The nanobody covered a patch of the DUF3991 domain-containing protein from Nostocaceae where strands met neighboring loops. The strands offered tyrosine rings and aliphatic side chains, interspersed with glycines that left the backbone accessible. The loops added further nonpolar groups and several small polar ones.

Target sequence: MLHQQGLVYADSKANAVFVMRDQHGTSKGAFLQGTLNDISGYYVGTHRRDSWFYFHLGGKANDENSRAVLCQSPVETISLAMLEYLTKGIPESKTVFIAIDDPKNLPQQRLQNIPHVQVAFNQLTAARAVKAILPQATQIKCEKDWNLQLVNFSRQLQQRQYHGQELEL

Starting nanobody (VHH) sequence: QLQLVESGGGLVQAGGSLRLSCTASGSSLGMGWFRQGPGKEREFVAYIYSFNGETYYADSVKGRFTISRDNAKNTLYLQMNSLKSEDTAVYYCAAQVDPYTPTPDVWGKGTRVTVSS

Computed backbone of the complex, before any changes:
Amino acid sequence: MLHQQGLVYADSKANAVFVMRDQHGTSKGAFLQGTLNDISGYYVGTHRRDSWFYFHLGGKANDENSRAVLCQSPVETISLAMLEYLTKGIPESKTVFIAIDDPKNLPQQRLQNIPHVQVAFNQLTAARAVKAILPQATQIKCEKDWNLQLVNFSRQLQQRQYHGQELEL
Amino acid sequence: QLQLVESGGGLVQAGGSLRLSCTASGSSLGMGWFRQGPGKEREFVAYIYSFNGETYYADSVKGRFTISRDNAKNTLYLQMNSLKSEDTAVYYCAAQVDPYTPTPDVWGKGTRVTVSS
Repeated sequence: MLHQQGLVYADSKANAVFVMRDQHGTSKGAFLQGTLNDISGYYVGTHRRDSWFYFHLGGKANDENSRAVLCQSPVETISLAMLEYLTKGIPESKTVFIAIDDPKNLPQQRLQNIPHVQVAFNQLTAARAVKAILPQATQIKCEKDWNLQLVNFSRQLQQRQYHGQELEL
Repeated sequence: QLQLVESGGGLVQAGGSLRLSCTASGSSLGMGWFRQGPGKEREFVAYIYSFNGETYYADSVKGRFTISRDNAKNTLYLQMNSLKSEDTAVYYCAAQVDPYTPTPDVWGKGTRVTVSS
């Protein structure tokens, strides 16, 4: 899905590559995240101000965003979006998921017109920094990180399927 | 260890064309061209990302220069058209291998381009 939109790639060493775009959707570089290690970094020429990894789910293509969900990294945005999909299905209204690696690079102009802005950071200091800039934002609490929660949820589904339980919802 | 070898430099009259080549011994996150004119600092010319093939150009060369890559030959090209005397420089092929620093970390020896009036 995101690869078909040109937002996520795998490089020749199976590292994940996330396209950074400005508020108008123009590519301004890319972020690399190792899949087998903790190596990460930016491609040459990446604009680390006024560009972000982000994607939209739900609603119609021409709808305005009714909800924004902020995570601390591209992996966390995808993990949270997948977890929501597995538990609630695709959002009914258009939702943008945005990776914010530095609260000083918050897209305030873009966010001020979105009715529901949710901060889904696992670091409390980063969440407070964002709420200081956007006081009306609400917080989604994360116990450790969204990727871990997704893995745990997936194991529970496998366990129920293995024991013959039917998953209704 | 990635190695970059440039070729194709030379003397050309203003308004003319020249194609630079850079053969790489291995893979990288991206490759590009930089140049250093007489008495000037090295400046960005053009760059291409390996993962999606997107290209970027300095304003001074947009519409005149084209960067491209032949993945089968592991070779980077710079097609330079409508050359001006201001394009006179040593042209360096450069690549990023290490993602920790968003700057090129492997450089070729350079190839000289001289544009005569």

Residues were numbered sequentially along each chain, without an antibody numbering scheme. The target's strands contributed Y9, V17, V19, G29, A30, L32, G41 and Y42 to the site, among others, and its loop residues included S27, I39, Y43 and V44. All structures and binding effects described here were computed estimates, with no experimental test behind them. Each step made one or two swaps in the template, meaning the best design so far, which was initially the starting nanobody.

## Step 1: Positions 51 and 54

Swapping F to V at position 51 and E to Y at position 54 was expected to reduce affinity. In the template, binder F51 lay among target Y9, V17, V19, A30 and Y43, while binder E54 formed a hydrogen bond with target S27. The variant could not be placed reliably on the target. Valine may have been too short to fill the nonpolar hollow, and tyrosine may have disrupted the polar contact, but the two effects could not be separated. Neither swap was kept.

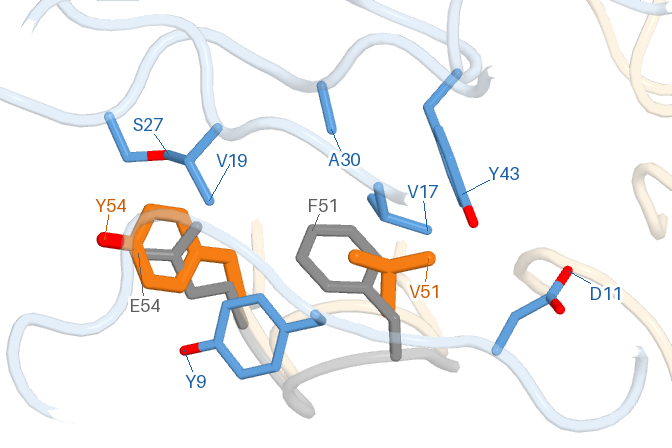
F to V at position 51 and E to Y at position 54, overlaid on the template's pose near target Y9, V17, V19, S27 and Y43, with old side chains gray, new ones orange and target residues blue. The close-ups each come from a single predicted structure, whose polar contacts are dashed; only those that persist from model to model count as bonds in the text.

## Step 2: Position 104

With P to F at position 104, computed binding went down. The binder's proline had rested against target V44, and the variant's binding geometry was uncertain. The swap exchanged a compact ring that restrains the backbone for a large, rotating one, which these surroundings may not have accommodated. The template kept its proline.

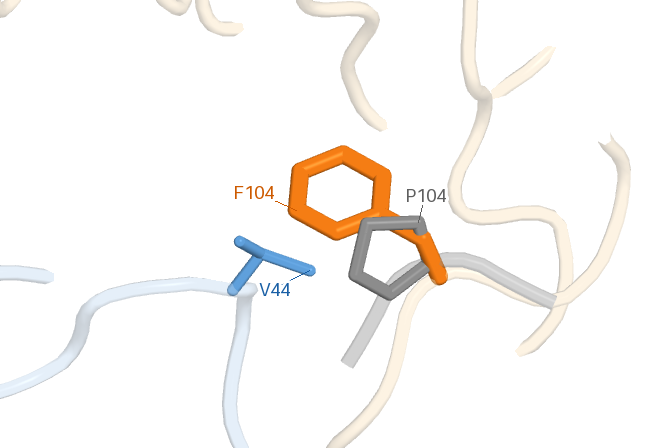
P to F at position 104, superimposed on the template's pose beside target V44.

## Step 3: Positions 56 and 96

The pairing of Y to L at position 56 with Q to K at position 96 lowered computed binding. Binder Y56 had formed a hydrogen bond with target S27. Binder Q96 had bonded to the backbone of target Y42 and V44 while lying against Y43 and V44. No dependable arrangement emerged for the variant, which was set aside. Either swap could have been responsible, since leucine has no hydroxyl and lysine cannot both donate and accept hydrogen bonds as the glutamine amide does.

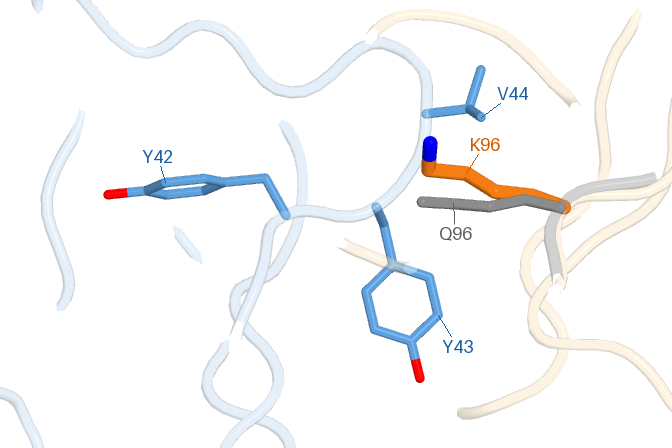
Q to K at position 96, laid over the template's pose with target Y42, Y43 and V44.

## Step 4: Position 47

Computed binding fell after a swap of Y to M at position 47. The binder's tyrosine had pressed against target V44, whereas the methionine's contacts could not be established. A flexible chain, although hydrophobic, probably made a poorer wall beside the valine than a broad, rigid ring. Y47 stayed.

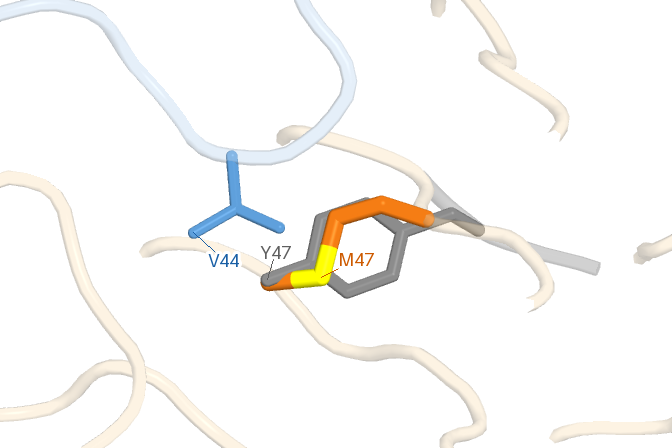
Y to M at position 47, next to target V44.

## Step 5: Positions 47 and 99

Together, Y to N at position 47 and P to I at position 99 were expected to reduce affinity. Binder Y47 had flanked target V44, and binder P99 had met target L32 and G41 while forming a backbone hydrogen bond with the main chain of Y42. The modeled variant lacked a trustworthy placement and was dropped. Asparagine offered little nonpolar surface, and losing proline may have loosened the loop that presented the backbone bond, though neither cause was isolated.

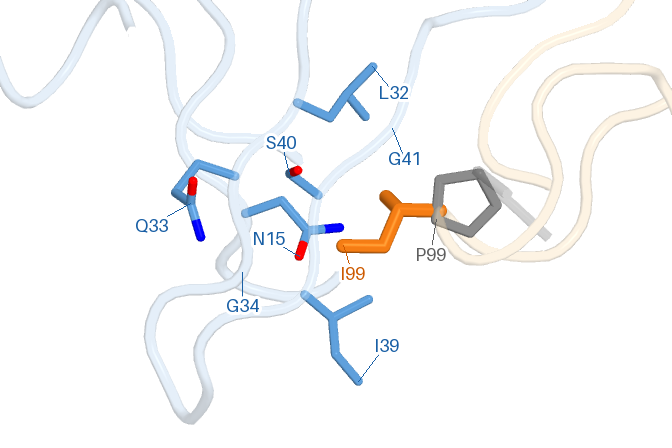
P to I at position 99, with target residues including L32, I39, S40 and G41.

## Step 6: Position 52

A swap of N to S at position 52 sent computed binding down. Binder N52 had leaned on target Y9, a ring also contacted by binder F51. Where the variant would sit was unclear, but the shorter serine may have failed to reach that ring. The template was unchanged.

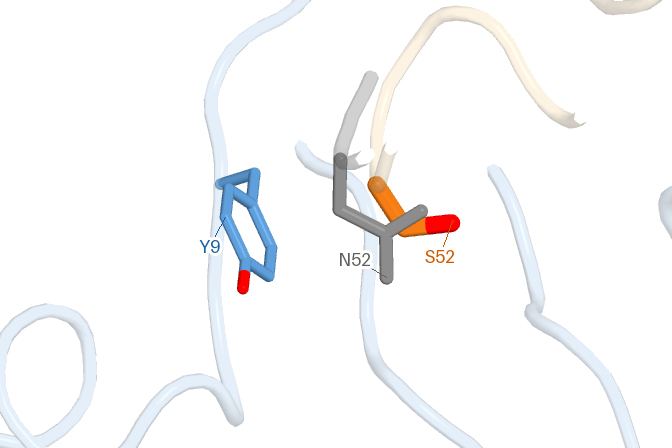
N to S at position 52, overlaid on the template's pose near target Y9.

## Step 7: Position 103

Changing T to L at position 103 was expected to reduce affinity. Binder T103 had only grazed target V44, and the leucine variant gave no reliable picture of the complex. So faint a contact did not explain the loss. Threonine was retained.

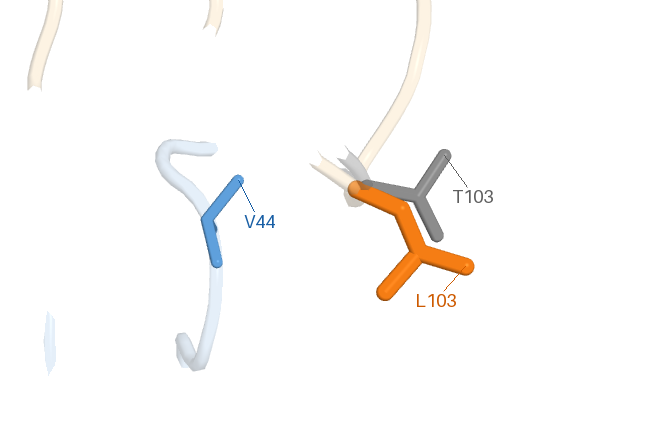
T to L at position 103, placed on the template's pose alongside target V44.

## Step 8: Position 100

With Y to R at position 100, computed binding went up sharply. The binder's tyrosine had lain against target I39, and arginine did the same, so the contacts alone did not account for the gain. Arginine can lay its aliphatic stem on a nonpolar residue while leaving its charged tip in water, which may have suited this target loop, but no new salt bridge or hydrogen bond was seen. The R100 variant became the template.

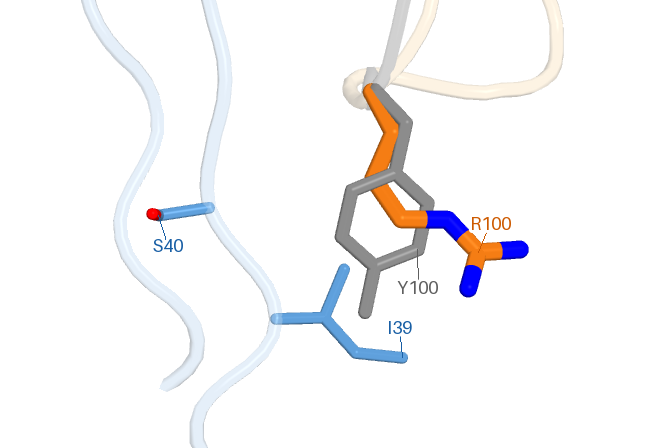
Y to R at position 100, beside target I39 and S40.

## Step 9: Position 29

Swapping L to Y at position 29 was expected to reduce affinity greatly. Binder L29 had nestled against target Y43, and with tyrosine in its place the nanobody's position became uncertain. The longer, flatter side chain and its hydroxyl may have fitted poorly in a space suited to leucine. The swap was discarded.

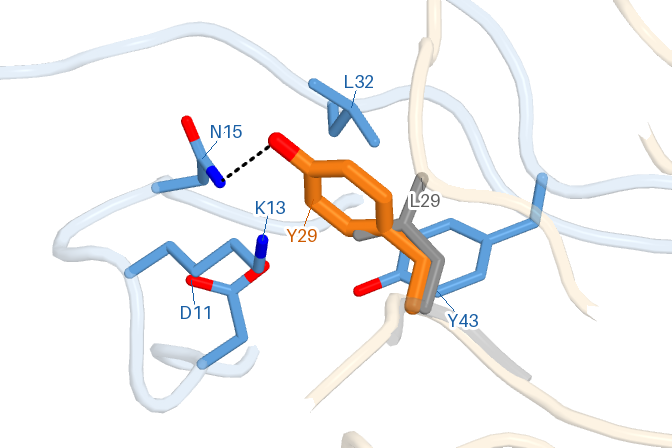
L to Y at position 29, among target D11, K13, N15, L32 and Y43.

## Step 10: Positions 47 and 99

The combination of Y to M at position 47 and P to Y at position 99 drove computed binding far down. In this template, binder Y47 still touched target V44, while binder P99 lay against target L32 and I39 and kept its backbone bond to Y42. The variant's contacts could not be assigned. Methionine had already been unfavorable alone in the starting design, so any added cost of a bulky tyrosine at position 99 remained unknown. Both template residues stayed.

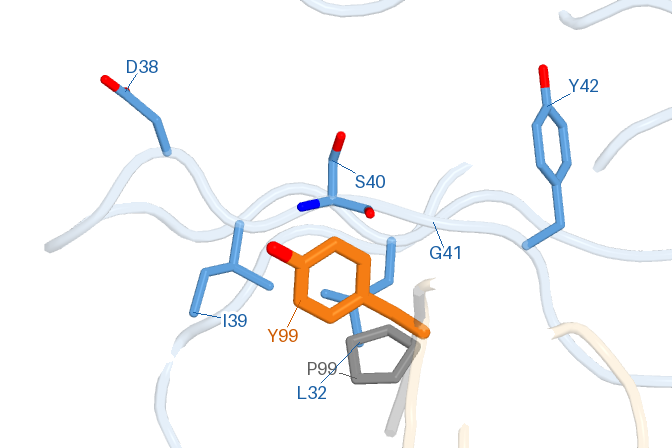
P to Y at position 99, superimposed on the template's pose near target L32, I39, G41 and Y42.

## Step 11: Positions 29 and 100

When L to F at position 29 accompanied R to W at position 100, computed binding dropped steeply. Binder L29 and R100 had contacted target Y43 and I39, respectively, and no convincing binding mode was found once both were aromatic. The result echoed the preferences seen for leucine and arginine over tyrosine at these positions, without showing which swap cost more. Neither was carried forward.

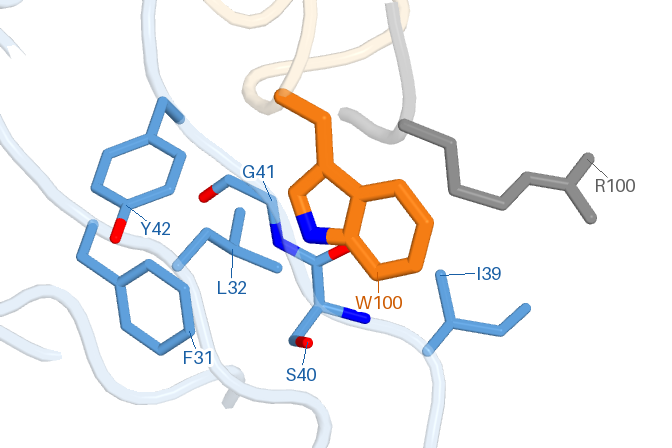
R to W at position 100, laid over the template's pose near target L32, I39, S40 and Y42.

## Step 12: Positions 29 and 49

Swaps of L to T at position 29 and Y to V at position 49 were expected to reduce affinity substantially. Both binder residues had touched target Y43, and Y49 had also covered target G29 and formed a hydrogen bond with the backbone of V44. The variant had no well-defined placement and was rejected. Shortening both side chains plausibly uncovered target Y43, and valine had no hydroxyl to offer the backbone, but each swap's share was unresolved.

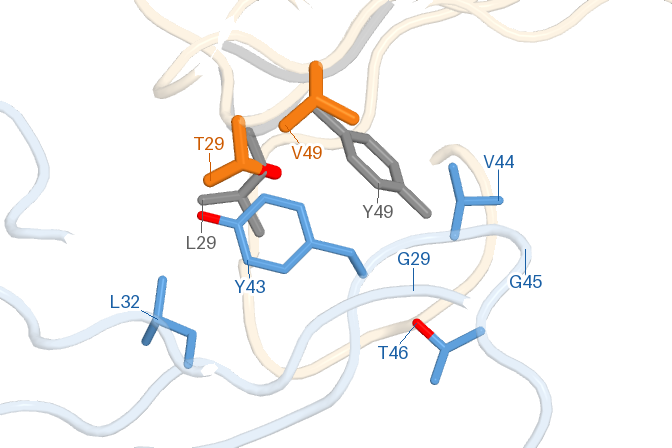
Y to V at position 49 and L to T at position 29, overlaid on the template's pose near target G29, L32, Y43 and V44.

## Step 13: Position 104

The swap of P to F at position 104, now made with R100 present, lowered computed binding by a wide margin. Phenylalanine contacted target V44 just as proline had. Elsewhere, binder L29 gained a contact with target L32, while binder F51 lost its contact with target V19. These changes suggested that the larger ring shifted the nanobody and left F51 less well seated. The template remained as it was.

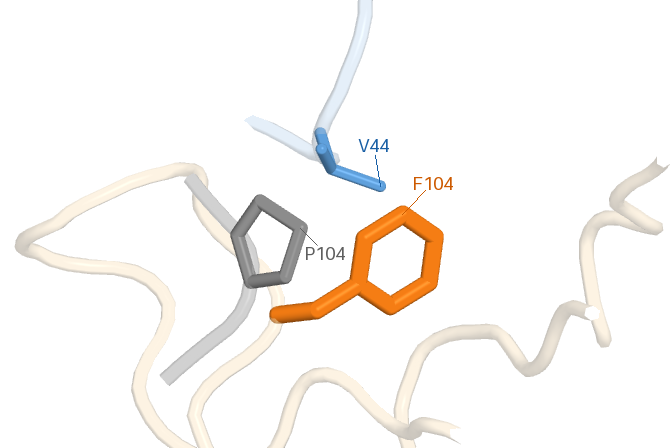
P to F at position 104, next to target V44.

## Step 14: Position 51

After a swap of F to M at position 51, computed binding went down heavily. The binder's ring had spanned target Y9, V17, V19, A30 and Y43, whereas the methionine variant could not be positioned with confidence. Hydrophobicity alone was apparently insufficient here. Like the paired swap to valine in step 1, the result was consistent with a hollow that favored a flat aromatic group, and F51 was kept.

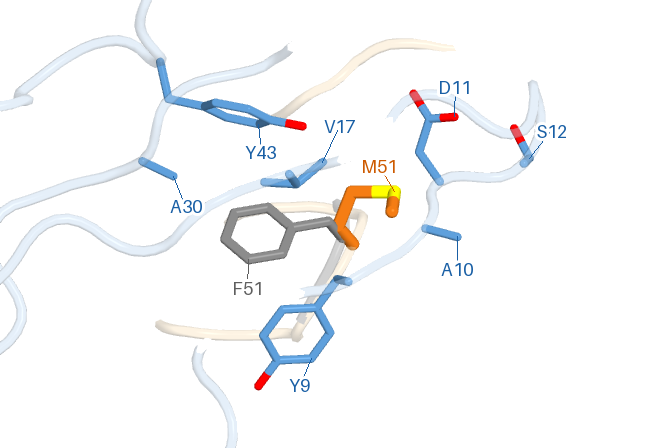
F to M at position 51, placed on the template's pose near target Y9, V17, A30 and Y43.

## Step 15: Positions 30 and 104

Together, G to A at position 30 and P to F at position 104 were expected to enhance affinity. Binder G30 had made no consistent contact with the target, whereas alanine lightly brushed target V44. F104 took over proline's contact with that valine, binder Y49 now pressed against it too, and binder L29 reached target L32.

This variant differed from that of step 13 only by the alanine, which therefore made the difference when F104 was present. The L32 contact had appeared in both, but this time binder F51 kept its contact with target V19. The added methyl group may have filled a small gap or steadied the backbone enough to accommodate the ring. Alanine was not tested with P104, so its effect alone remained unknown. Both swaps entered the template.

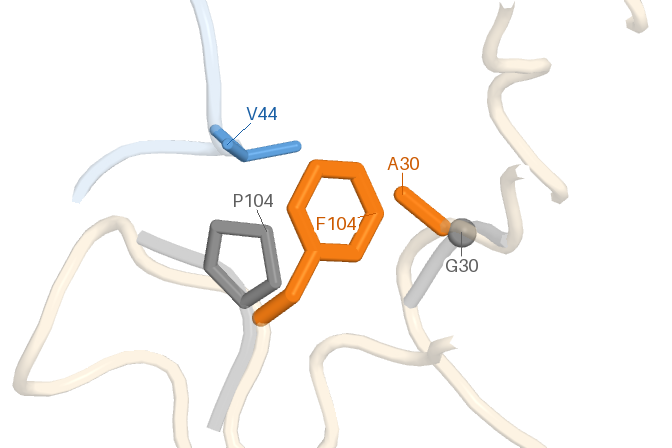
G to A at position 30 and P to F at position 104, with target V44.

## Step 16: Position 96

Changing Q to V at position 96 was expected to reduce affinity severely. Binder Q96 had lain along target Y43 and V44 and formed hydrogen bonds with the backbone of Y42 and V44. The variant's geometry was unresolved, but a valine side chain could supply no such bonds. Along with the less direct evidence from lysine in step 3, this pointed to a need for the amide, and glutamine stayed.

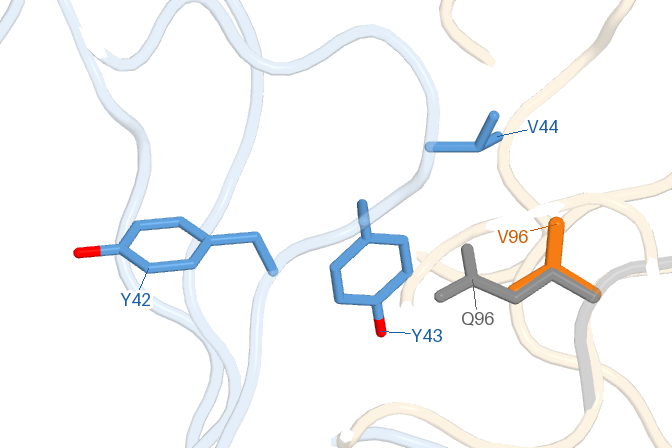
Q to V at position 96, superimposed on the template's pose with target Y42, Y43 and V44.

## Step 17: Position 49

With Y to K at position 49, computed binding fell a long way. Binder Y49 had covered target G29, Y43 and V44 and formed a hydrogen bond with the V44 backbone. No credible placement was obtained with lysine, and the swap was not kept. Lysine can donate a hydrogen bond, but it probably brought a charge into a largely nonpolar setting and, like valine in step 12, it lacked the ring's broad face.

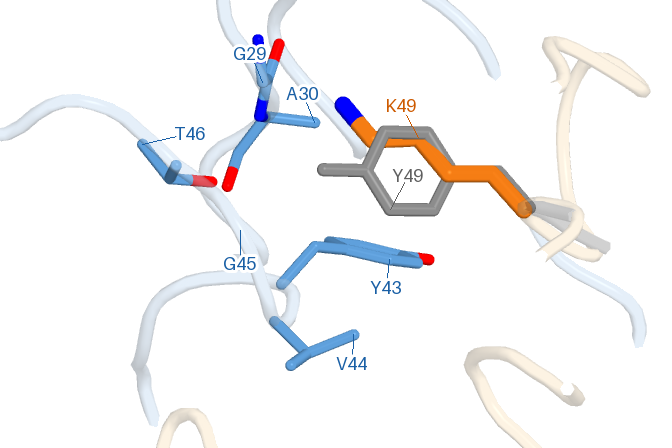
Y to K at position 49, overlaid on the template's pose near target G29, Y43 and V44.

## The resulting interface

The best design was the template from step 15, whose predicted binding was far better than that of the starting nanobody. It carried G to A at position 30, Y to R at position 100 and P to F at position 104.

Final nanobody sequence: QLQLVESGGGLVQAGGSLRLSCTASGSSLAMGWFRQGPGKEREFVAYIYSFNGETYYADSVKGRFTISRDNAKNTLYLQMNSLKSEDTAVYYCAAQVDPRTPTFDVWGKGTRVTVSS

Its interface was modeled with confidence and preserved most of the starting contacts. Binder P102 also rested on target Y42, while target S27 kept its hydrogen bond with binder E54 but no longer showed one with Y56.

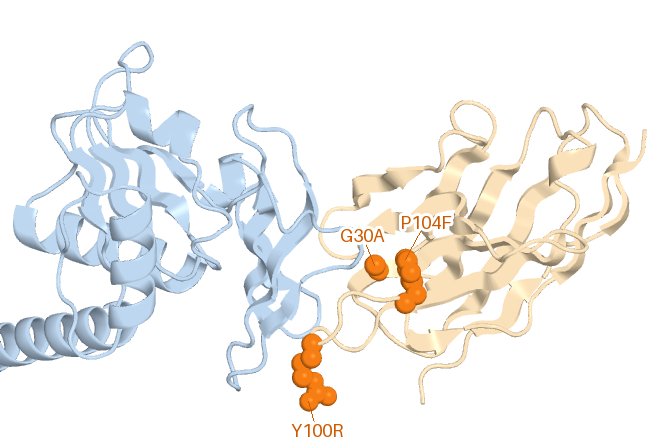
The whole final complex, with the target pale blue, the binder pale orange and the side chains that differ from the start as orange spheres.

The predictions favored a binder that enclosed target Y43 and V44 and formed hydrogen bonds with the adjacent backbone. On the binder, that meant tyrosines at positions 47 and 49, glutamine at 96 and leucine at 29, with phenylalanine at 51 filling the neighboring hollow and asparagine at 52 beside target Y9. Arginine was strongly preferred to tyrosine at position 100, against target I39. Binder P99 and E54 supplied further hydrogen bonds, although they were varied only in paired swaps.

The predictions disfavored methionine in place of the rings at 47 and 51, aromatic residues at 29, leucine at 103, and replacements at 49 or 96 that gave up the phenol or the amide. Phenylalanine at 104 was favored only when alanine at 30 came with it.